One phenylalanine gives this site its character. It sits at the end of a helix, a broad greasy ring that several parts of a binder can press against at once. The protein that carries it is a fatty acid-binding protein-like protein from Aculeata, the stinging wasps, bees and ants. Proteins of this family typically carry fatty acids and similar lipids inside a small barrel of strands.

Target sequence: MVQIAGKYQYISNENFEEFVNAMGQKEMAAPFLVSKPVVEISQNGDQWTVVISSDEKSSSTTFKLNEPYEECLPSFDRKFPSITTQDSDNLRTVTTLSDSIKITRLYKFTETGMSVQISASTIDVTAVRTYKRL

The binder is a minibinder of three helices joined by loops, and it starts out like this.

Starting design: GSKKLSEKEKEKLFKKFSKVFAKKLLKRLKQGYSLNPNSNILQNIADEVEDELFDYAKKQGFDDEEDIYEVYERIYLNAVIARLLSQ

Predicted structure:
């Protein structure tokens, strides 16, 4: 019975470079390691909102569980369909990048933080991002 | 009439231009550009890499645009994945 809603500050990662390499090319990973975002999760009725912030800018995505939505990645001119489901205190988001590539983000919550376990349909490597609850 | 890229040739182009993408991003970061959630530098770099990849491949004698675009798409999605995992 952990409250999902909250603010979470990025702390660390495991296997980020290994994951990016398994999906494509390791050199792509290094420039992105500078990002240390804050993730804010809120819920109003059946509507969920996730706000990602860094460098005083933010991007928000709003969705309902079990309903398709377009993942907001304003850094790119393309949008990707996503579906989020809830199992107990966990959220699970599946994002379709192509016919063959699906990315799964499994959000697990504790009293002190959030972890996001990342996997892909085409590889066996998983990555984990860890955040502390603010 | 197009000259097809072998899988080995596609892999070489993919590796070369993935490094080009990464170098362009590192350069922008050194110049003080922000990699915030609203930044468009990633799409701008992707557009530059697309142009450079097509120009390079055609100068090497590869003119099957579908094959070259397939390489570009791999690079693009690799960058998208890196972005998704960094947020």
């Amino acid at each position: 019975m952990v409250q999902i809603a909250g603010k979470y500050q990025y702390i660390s990662n495991e296997n980020f470079e290994e994951f990016v390499n398994a999906m494509g090319q390791k050199e792509m990973a290094a420039p992105f390691l500078v990002s240390k975002p804050v993730v804010e999760i809120s819920q109003n009725g059946d509507q969920w909102t996730v706000v990602i912030s860094s460098d005083e800018k933010s991007s928000s995505t709003t969705f309902k569980l079990n309903e398709p939505y377009e993942e907001c990645l304003p850094s790119f001119d393309r949008k990707f369909p996503s579906i989020t489901t809830q199992d107990s205190d966990n959220l699970r988001t599946v994002t379709t990048l192509s016919d063959s590539i699906k990315i799964t983000r499994l959000y697990k919550f504790t009293e002190t933080g959030m972890s996001v376990q990342i996997s892909a349909s085409t590889i066996d490597v998983t990555a984990v991002r860890t955040y502390k609850r603010l | 009439g197009s000259k097809k890229l072998s899988e080995k040739e596609k892999e070489k182009l993919f590796k070369k231009f993935s490094k080009v993408f990464a170098k362009k991003l590192l350069k922008r970061l050194k110049q003080g550009y922000s990699l915030n959630p609203n930044s468009n530098i990633l799409q701008n770099i992707a557009d530059e890499v697309e142009d450079e990849l097509f120009d390079y491949a055609k100068k090497q004698g590869f003119d099957d645009e579908e094959d070259i675009y397939e390489v570009y798409e791999r690079i693009y999605l690799n960058a998208v994945i890196a972005r998704l995992l960094s947020q």

The phenylalanine is the target's Phe32. Around it lie more greasy residues: Phe16, Phe19, Met23 and Met28 on the helices, Phe76 and Phe80 nearby. Charge appears at the edges, in Glu27, Asp55, Lys57, Asp77, Arg78 and Arg129. The binder's helix 1 runs along the target's helices, its first long loop reaches the strands and Ser75, and helix 3 crosses the greasy middle.

Each variant below carries one change to the template, the best design so far. All structures here are computed models, and every shift in binding is a prediction, not a measurement.

## Trial 1: K15F

Lys15 is on the binder's helix 1, where it lies against the target's Gln25. The change swaps a long, charged chain for an aromatic ring. Any binding benefit from K15F?

Result: No predicted benefit, and no harm. The template stays as it is. Phe15 still rests against Gln25, while the neighboring Ala22 loses its touch on Glu27. Gln25 is polar, so it probably offers a greasy ring little to gain.

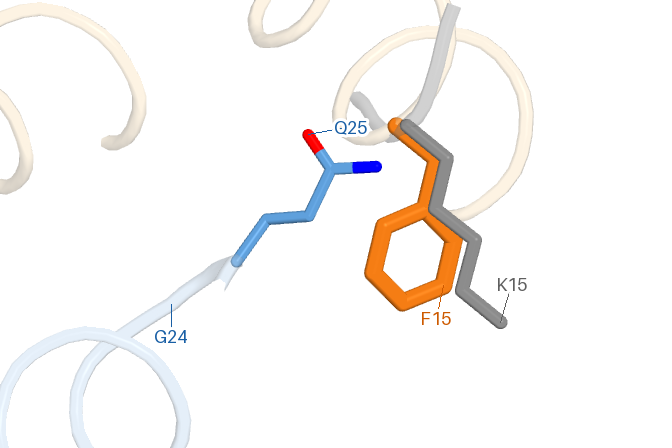
K15F in close-up, with the old side chain gray, the new one orange, and the target's Gly24 and Gln25 blue. Throughout, dashed lines are the polar contacts of just the one model drawn; a bond that most other predictions lack is treated as absent in the text.

## Trial 2: I81M

Ile81 sits on helix 3, facing the target's Phe19, Met23 and Leu97. Methionine is also greasy, but longer and more flexible. What's the likely effect of I81M?

Result: Likely no real change in predicted binding, so the template is kept. Met81 holds on to Met23 and Leu97 and reaches Ile103, but gives up Phe19. One greasy side chain replaces another in a greasy pocket, which may be why the two come out level.

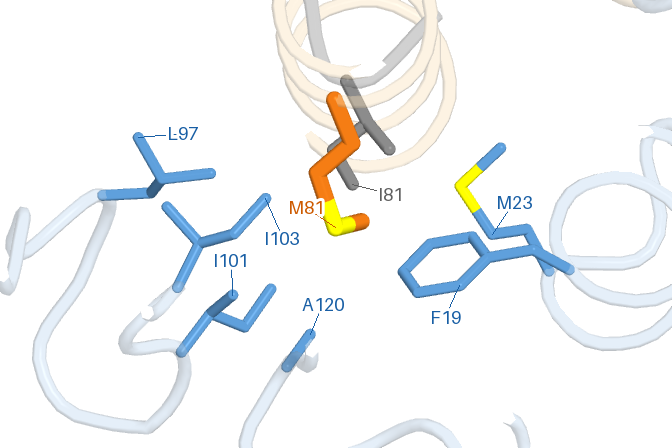
I81M in close-up, beside the target's Phe19, Met23, Leu97, Ile101 and Ile103.

## Trial 3: L25E

Leu25, on helix 1, nestles against the target's Pro31 and Phe32. Glutamate puts a negative charge there. Would you say the L25E variant is a gain or a loss for binding?

Result: Seemingly a loss, by prediction, and the template stands. Glu25 still meets Pro31 but no longer touches Phe32. Elsewhere, the binder's Ser34 loses its hydrogen bond to Asp55. The likely reason is that a charged group is poorly suited to a greasy surface.

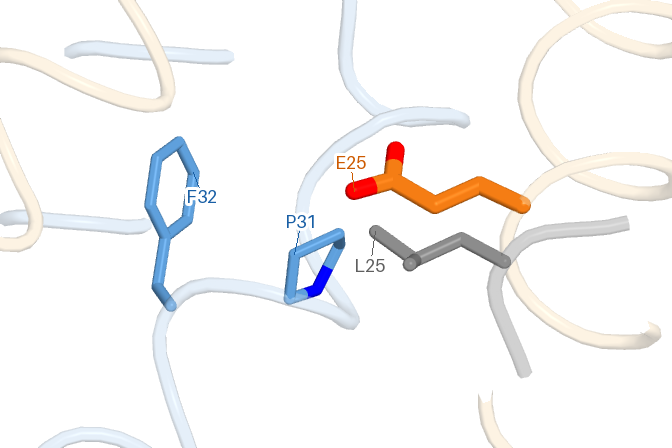
L25E in close-up, with the target's Pro31 and Phe32.

## Trial 4: Y33K

Tyr33 is in the loop after helix 1 and has no steady contact with the target. Lysine replaces its ring with a flexible positive chain. Any binding benefit from Y33K?

Result: None predicted, and no harm either; the template does not change. Lys33 makes no steady contact of its own, though the backbone of nearby Asn36 gains a hydrogen bond to Ser75. A position that doesn't meet the target plausibly has little direct say in binding.

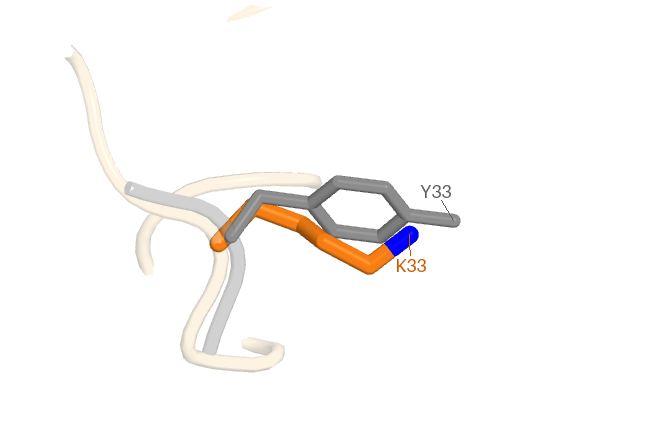
Y33K in close-up; no target residue is close enough to be drawn.

## Trial 5: S86Y

Ser86 is near the end of helix 3. It sits against the target's Phe16 and Phe32, and its backbone hydrogen-bonds to Arg129. Tyrosine is far bulkier. What's the likely effect of S86Y?

Result: Likely a loss in predicted binding, so the template is retained. Tyr86 keeps Phe32 and gains a hydrogen bond to the target's Ser35, but the contact with Phe16 and the backbone bond to Arg129 both go. The larger side chain may not fit here without disturbing that end of the helix.

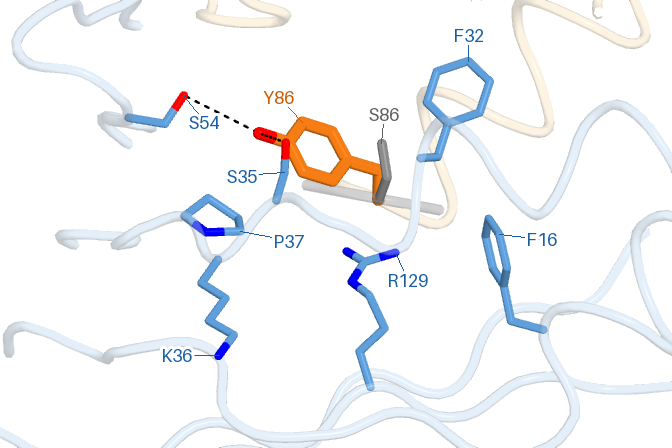
S86Y in close-up, among the target's Phe16, Phe32, Ser35 and Arg129.

## Trial 6: K19Y

Lys19, on helix 1, lies alongside the target's Glu27. Tyrosine removes the positive charge and brings a ring. In your view, is the K19Y variant a gain or a loss for binding?

Result: Seemingly neither; the prediction is a wash, and the template carries on. Tyr19 still leans on Glu27. Lys15 picks up hydrogen bonds to Gly24 and Gln25, while Asn78 loses its own to Val20 and Gln25. These shifts may roughly offset each other.

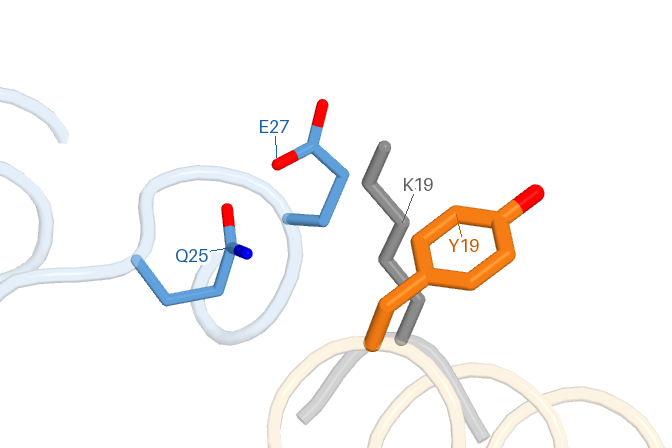
K19Y in close-up, with the target's Gln25 and Glu27.

## Trial 7: S39F

Ser39 is in the loop before helix 2, and its backbone hydrogen-bonds to the target's Ser75. The change puts a large ring in place of a tiny polar side chain. Any binding benefit from S39F?

Result: None; it's a predicted liability, and the template holds. Phe39 only grazes Lys57, and the backbone bond to Ser75 is gone. Bonds from Ser34 to Asp55 and from Asn38 to the backbone of Ser58 disappear too. The bulky ring probably upsets a loop that relies on polar contacts.

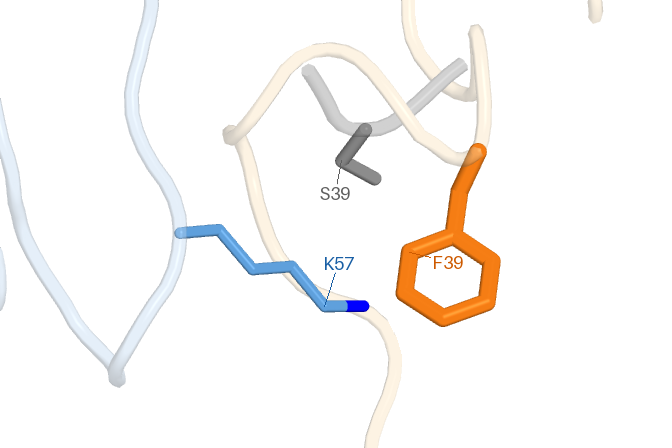
S39F in close-up, with the target's Lys57.

## Trial 8: K19R

Back to Lys19 and its place beside the target's Glu27. Arginine keeps the positive charge but carries it on a different, broader group. What's the likely effect of K19R?

Result: Likely no real change in predicted binding, and the template remains. Arg19 forms a salt bridge with Glu27, which suits the opposite charges, yet the prediction doesn't improve. Perhaps a salt bridge at this outer edge adds little; the tyrosine tried here also came out level.

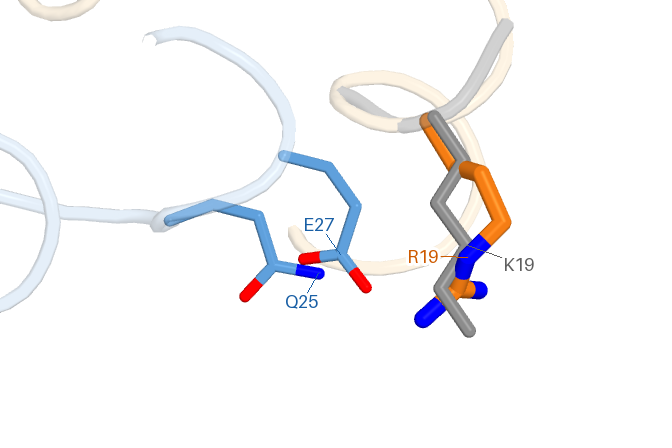
K19R in close-up, with the target's Gln25 and Glu27.

## Trial 9: L85A

Leu85, on helix 3, sits among the target's Phe16, Phe19 and Ile118, and its backbone hydrogen-bonds to Arg129. Alanine trims the side chain to a stub. Would you call the L85A variant a gain or a loss for binding?

Result: Seemingly a gain, by prediction, and L85A joins the template. Ala85 still touches Phe16, Phe19 and Ile118, though its backbone bond to Arg129 is no longer seen. Elsewhere, Leu29 reaches Val34 and Pro37 reaches Ile52 and Ser53, while Asn78 loses contacts. The contacts alone don't settle why this helps; a smaller side chain may simply be easier to fit among those rings.

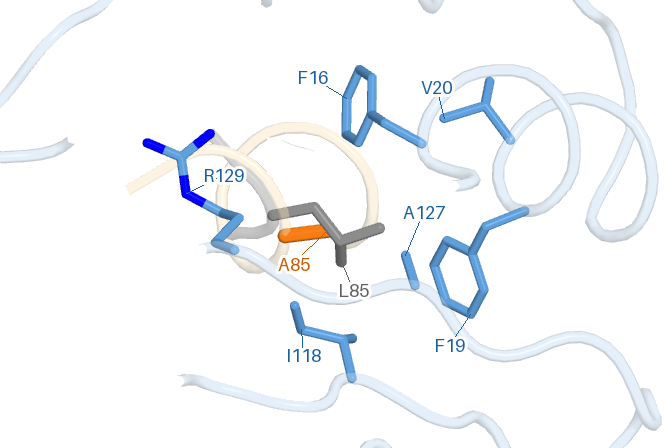
L85A in close-up, among the target's Phe16, Phe19, Ile118 and Arg129.

## Trial 10: I41P

Ile41 is on helix 2 and has no steady contact with the target. Proline is a rigid residue that can't make the usual backbone hydrogen bond within a helix. Any binding benefit from I41P?

Result: None; it's a predicted liability, so the template, now with Ala85, stays. Pro41 doesn't touch the target either, but nearby Pro37 loses Ile52, Ser53 and Ser54. The harm is probably indirect, through a strained helix or a shifted loop.

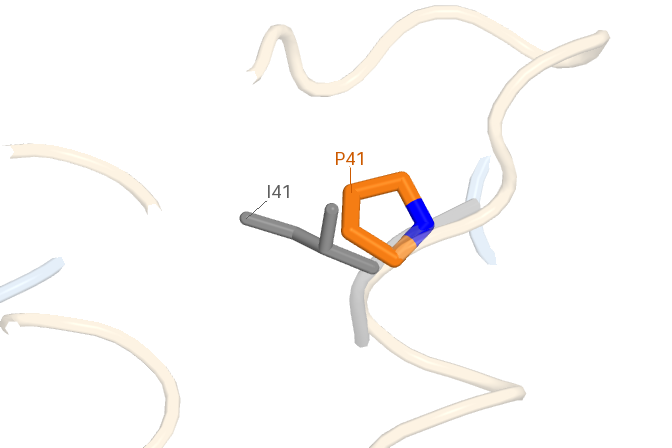
I41P in close-up; no target residue is close enough to be drawn.

## Trial 11: E73M

Glu73, on helix 3, forms a salt bridge with the target's Arg78. Methionine is about as long but has no charge. What's the likely effect of E73M?

Result: Likely a loss in predicted binding, and the template is unchanged. Met73 still lies against Arg78, but the salt bridge is gone. Leu29 also loses Val34, and Pro37 loses Ile52 and Ser53. Losing the negative charge opposite an arginine is the simplest likely reason.

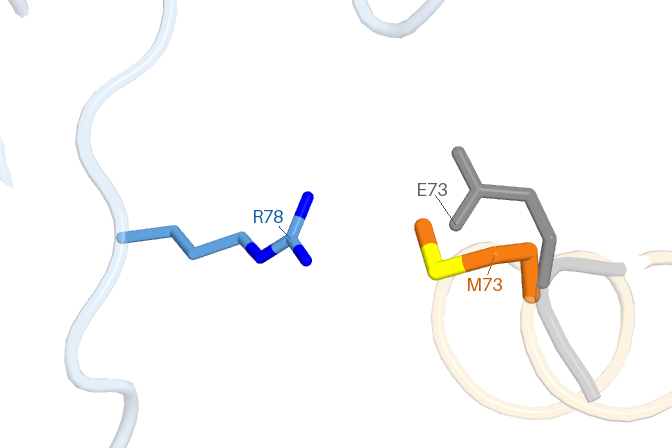
E73M in close-up, with the target's Arg78.

## Trial 12: S86D

Ser86 again, still beside the target's Phe16 and Phe32 with its backbone bonded to Arg129. Aspartate is a modest step up in size and adds a negative charge. Is the S86D variant a gain or a loss for binding, would you say?

Result: Seemingly neither, by prediction, and the template goes on as before. Asp86 keeps Phe32 and the backbone bond to Arg129 but loses Phe16. It is much smaller than the tyrosine tried here earlier, which may be why it is better tolerated.

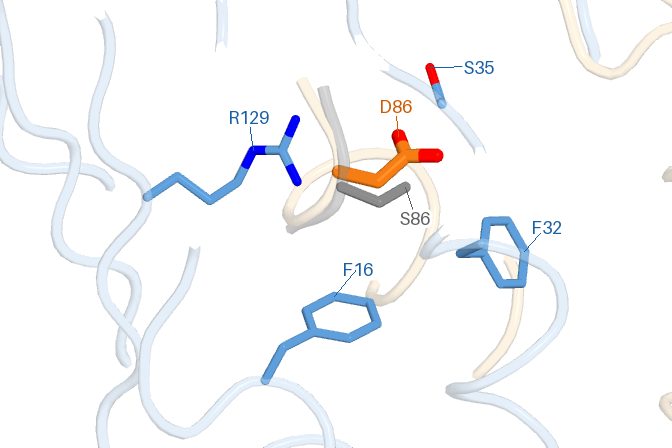
S86D in close-up, with the target's Phe16, Phe32, Ser35 and Arg129.

## Trial 13: Y76W

Tyr76, on helix 3, lies against the target's Phe76 and Arg78. Tryptophan offers a larger aromatic surface without the hydroxyl. Any binding benefit from Y76W?

Result: None; the prediction makes it a liability, and the template is kept. Trp76 holds Phe76 and Arg78 and even adds Phe80. But Glu73 loses its salt bridge with Arg78, and Gln43 its hydrogen bond to the backbone of Asp77. The larger ring may be crowding its polar neighbors.

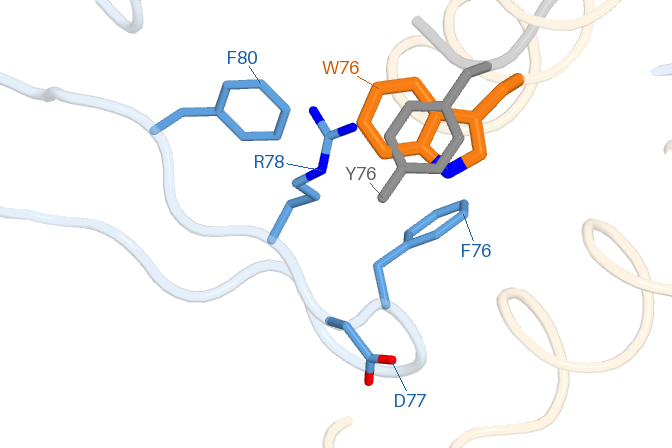
Y76W in close-up, with the target's Phe76, Asp77, Arg78 and Phe80.

## Trial 14: R83E

Arg83, on helix 3, stretches across the target's Phe32 and Phe76. Glutamate is shorter and carries the opposite charge. What's the likely effect of R83E?

Result: Likely a loss in predicted binding, so the template persists. Glu83 gains a hydrogen bond to Ser75 and keeps Phe76, but loses Phe32. Ser34's bond to Asp55 goes as well. The shorter side chain probably can't cover both rings as arginine does.

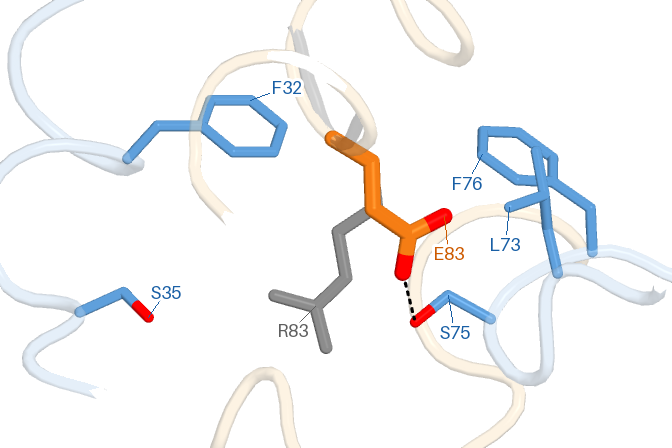
R83E in close-up, with the target's Phe32, Ser75 and Phe76.

## Trial 15: L35F

The binder's Leu35, in the loop after helix 1, touches the target's Phe32 and Val34. Phenylalanine is also greasy, but larger and flatter. In your view, is the L35F variant a gain or a loss for binding?

Result: Seemingly a loss, by prediction, and the template is left alone. Phe35 keeps Phe32 but drops Val34. Nearby, Leu29 also loses Val34, and Ser34 loses Asp55. The site is greasy enough for a ring, so the trouble is more likely size or shape than polarity.

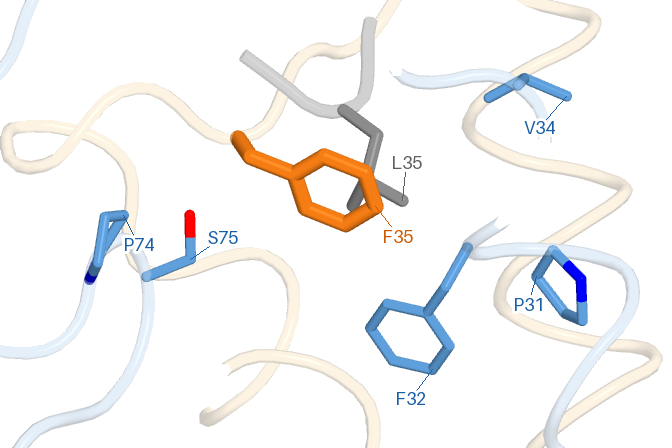
L35F in close-up, with the target's Pro31, Phe32 and Val34.

## Trial 16: A79I

Ala79, on helix 3, rests on the target's Phe76. Isoleucine extends the same greasy character further out. Any binding benefit from A79I?

Result: No predicted benefit, no harm, and no change of template. Ile79 touches Met28 as well as Phe76. Against that, Leu29 loses Val34, and the binder's Asp47 comes near Asp77, where like charges repel. The added greasy contact may be offset by such changes.

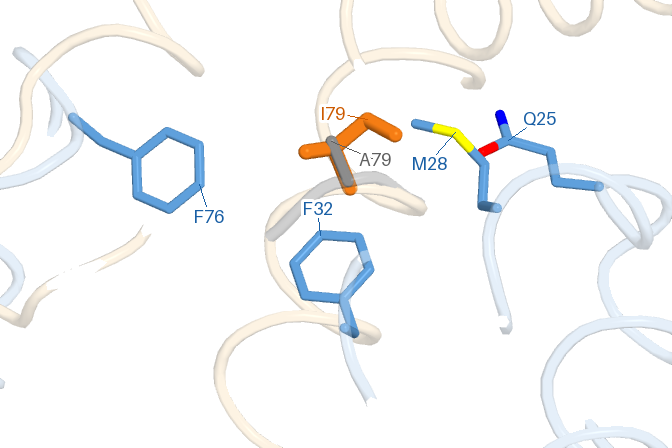
A79I in close-up, with the target's Gln25, Met28, Phe32 and Phe76.

## Trial 17: L42Y

Leu42, on helix 2, sits against the target's Phe32, Ser75 and Phe76. Tyrosine is larger and ends in a polar hydroxyl. What's the likely effect of L42Y?

Result: Likely a large loss in predicted binding, and the template stays put. Tyr42 touches the same target residues, so its own contacts don't explain the drop. Around it, Leu35 loses Phe32, Leu29 loses Val34, and Ser34 loses its bond to Asp55. The extra bulk may be pushing the surrounding loop out of place.

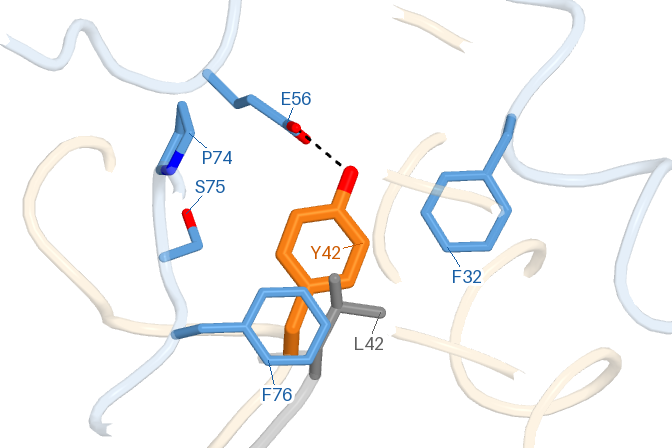
L42Y in close-up, with the target's Phe32, Ser75 and Phe76.

## Trial 18: N78L

Asn78, on helix 3, has only light contact with the target's Met23, Gly24 and Met28 in the current template. Leucine is similar in size but greasy instead of polar. Would you judge the N78L variant a gain or a loss for binding?

Result: Seemingly a gain, by prediction, and N78L joins L85A in the template. Leu78 settles against Met23, Gln25 and Met28. Lys19 also forms a salt bridge with Glu27, and Lys15 a hydrogen bond to the backbone of Gly24. A greasy side chain likely suits the methionines better than a polar one does.

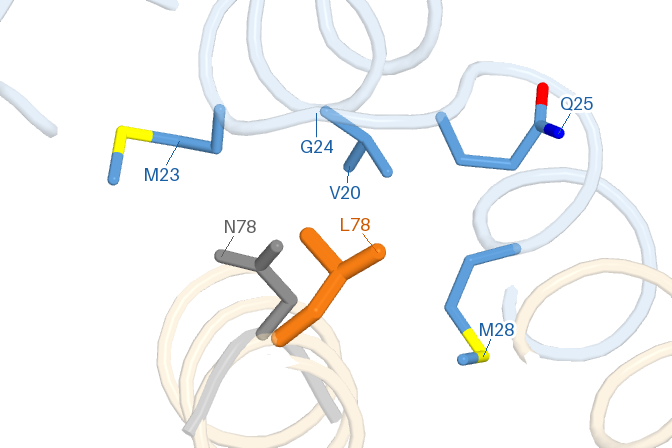
N78L in close-up, with the target's Val20, Met23, Gly24, Gln25 and Met28.

## Trial 19: I81V

Ile81 now touches the target's Phe19, Met23, Leu97 and Ile103. Valine keeps the branched, greasy shape but is slightly shorter. Any binding benefit from I81V?

Result: No predicted benefit, no harm; the template remains the one with Ala85 and Leu78. Val81 keeps Phe19, Met23 and Ile103 and lets go of Leu97. As with methionine here, a modest change in greasy shape seems to be tolerated.

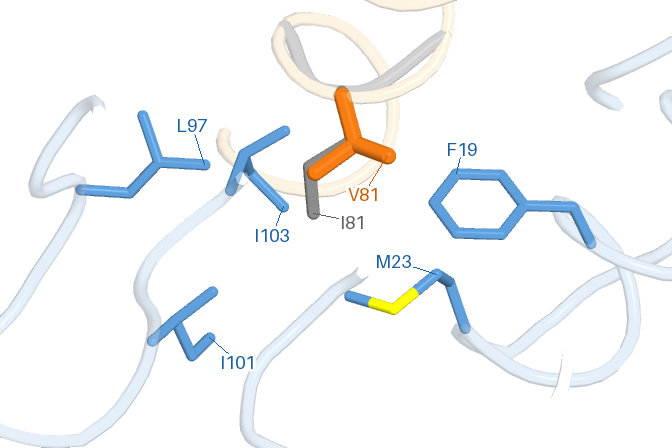
I81V in close-up, with the target's Phe19, Met23, Leu97, Ile101 and Ile103.

## The overall best

The best design is the starting one with L85A + N78L, and its predicted binding is far better than where it began.

Final design: GSKKLSEKEKEKLFKKFSKVFAKKLLKRLKQGYSLNPNSNILQNIADEVEDELFDYAKKQGFDDEEDIYEVYERIYLLAVIARLASQ

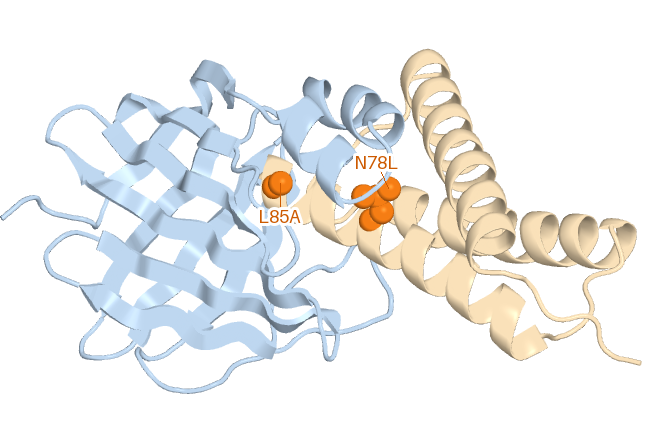
The whole final complex, with the target pale blue, the binder pale orange, and the side chains that differ from the start shown as orange spheres.

## What this target wants from a binder

The predictions favor a greasy core with polar contacts around it. Phe32 is the hub: Leu25, Leu35 and Leu42 of the binder all press on it. Glutamate at 25, phenylalanine at 35 and, above all, tyrosine at 42 are predicted to weaken binding, so leucine is the one to keep at each.

Helix 3 covers the rest of the greasy surface. Position 78 favors leucine over asparagine beside Met23 and Met28. Position 85 favors a small alanine over leucine among Phe16, Phe19 and Ile118, though the reason is less clear. Position 81 accepts isoleucine, methionine or valine, and 79 accepts alanine or isoleucine. Position 86 tolerates serine or aspartate, but not bulky tyrosine.

At the edges, particular side chains matter. Glu73 pairs with Arg78, Tyr76 does better than tryptophan beside it, and Arg83 spans Phe32 and Phe76 in a way glutamate does not. In the loop, a small serine at 39 lets the backbone bond to Ser75, where a large ring seems to interfere. Lys15 and Lys19 look more open to change.

What to avoid, then, is charge against Phe32, extra bulk where the fit is already close, and proline at position 41 in helix 2, which is predicted to hurt even without touching the target. A new contact is no guarantee either: several variants gained one and were still predicted to bind no better, or worse.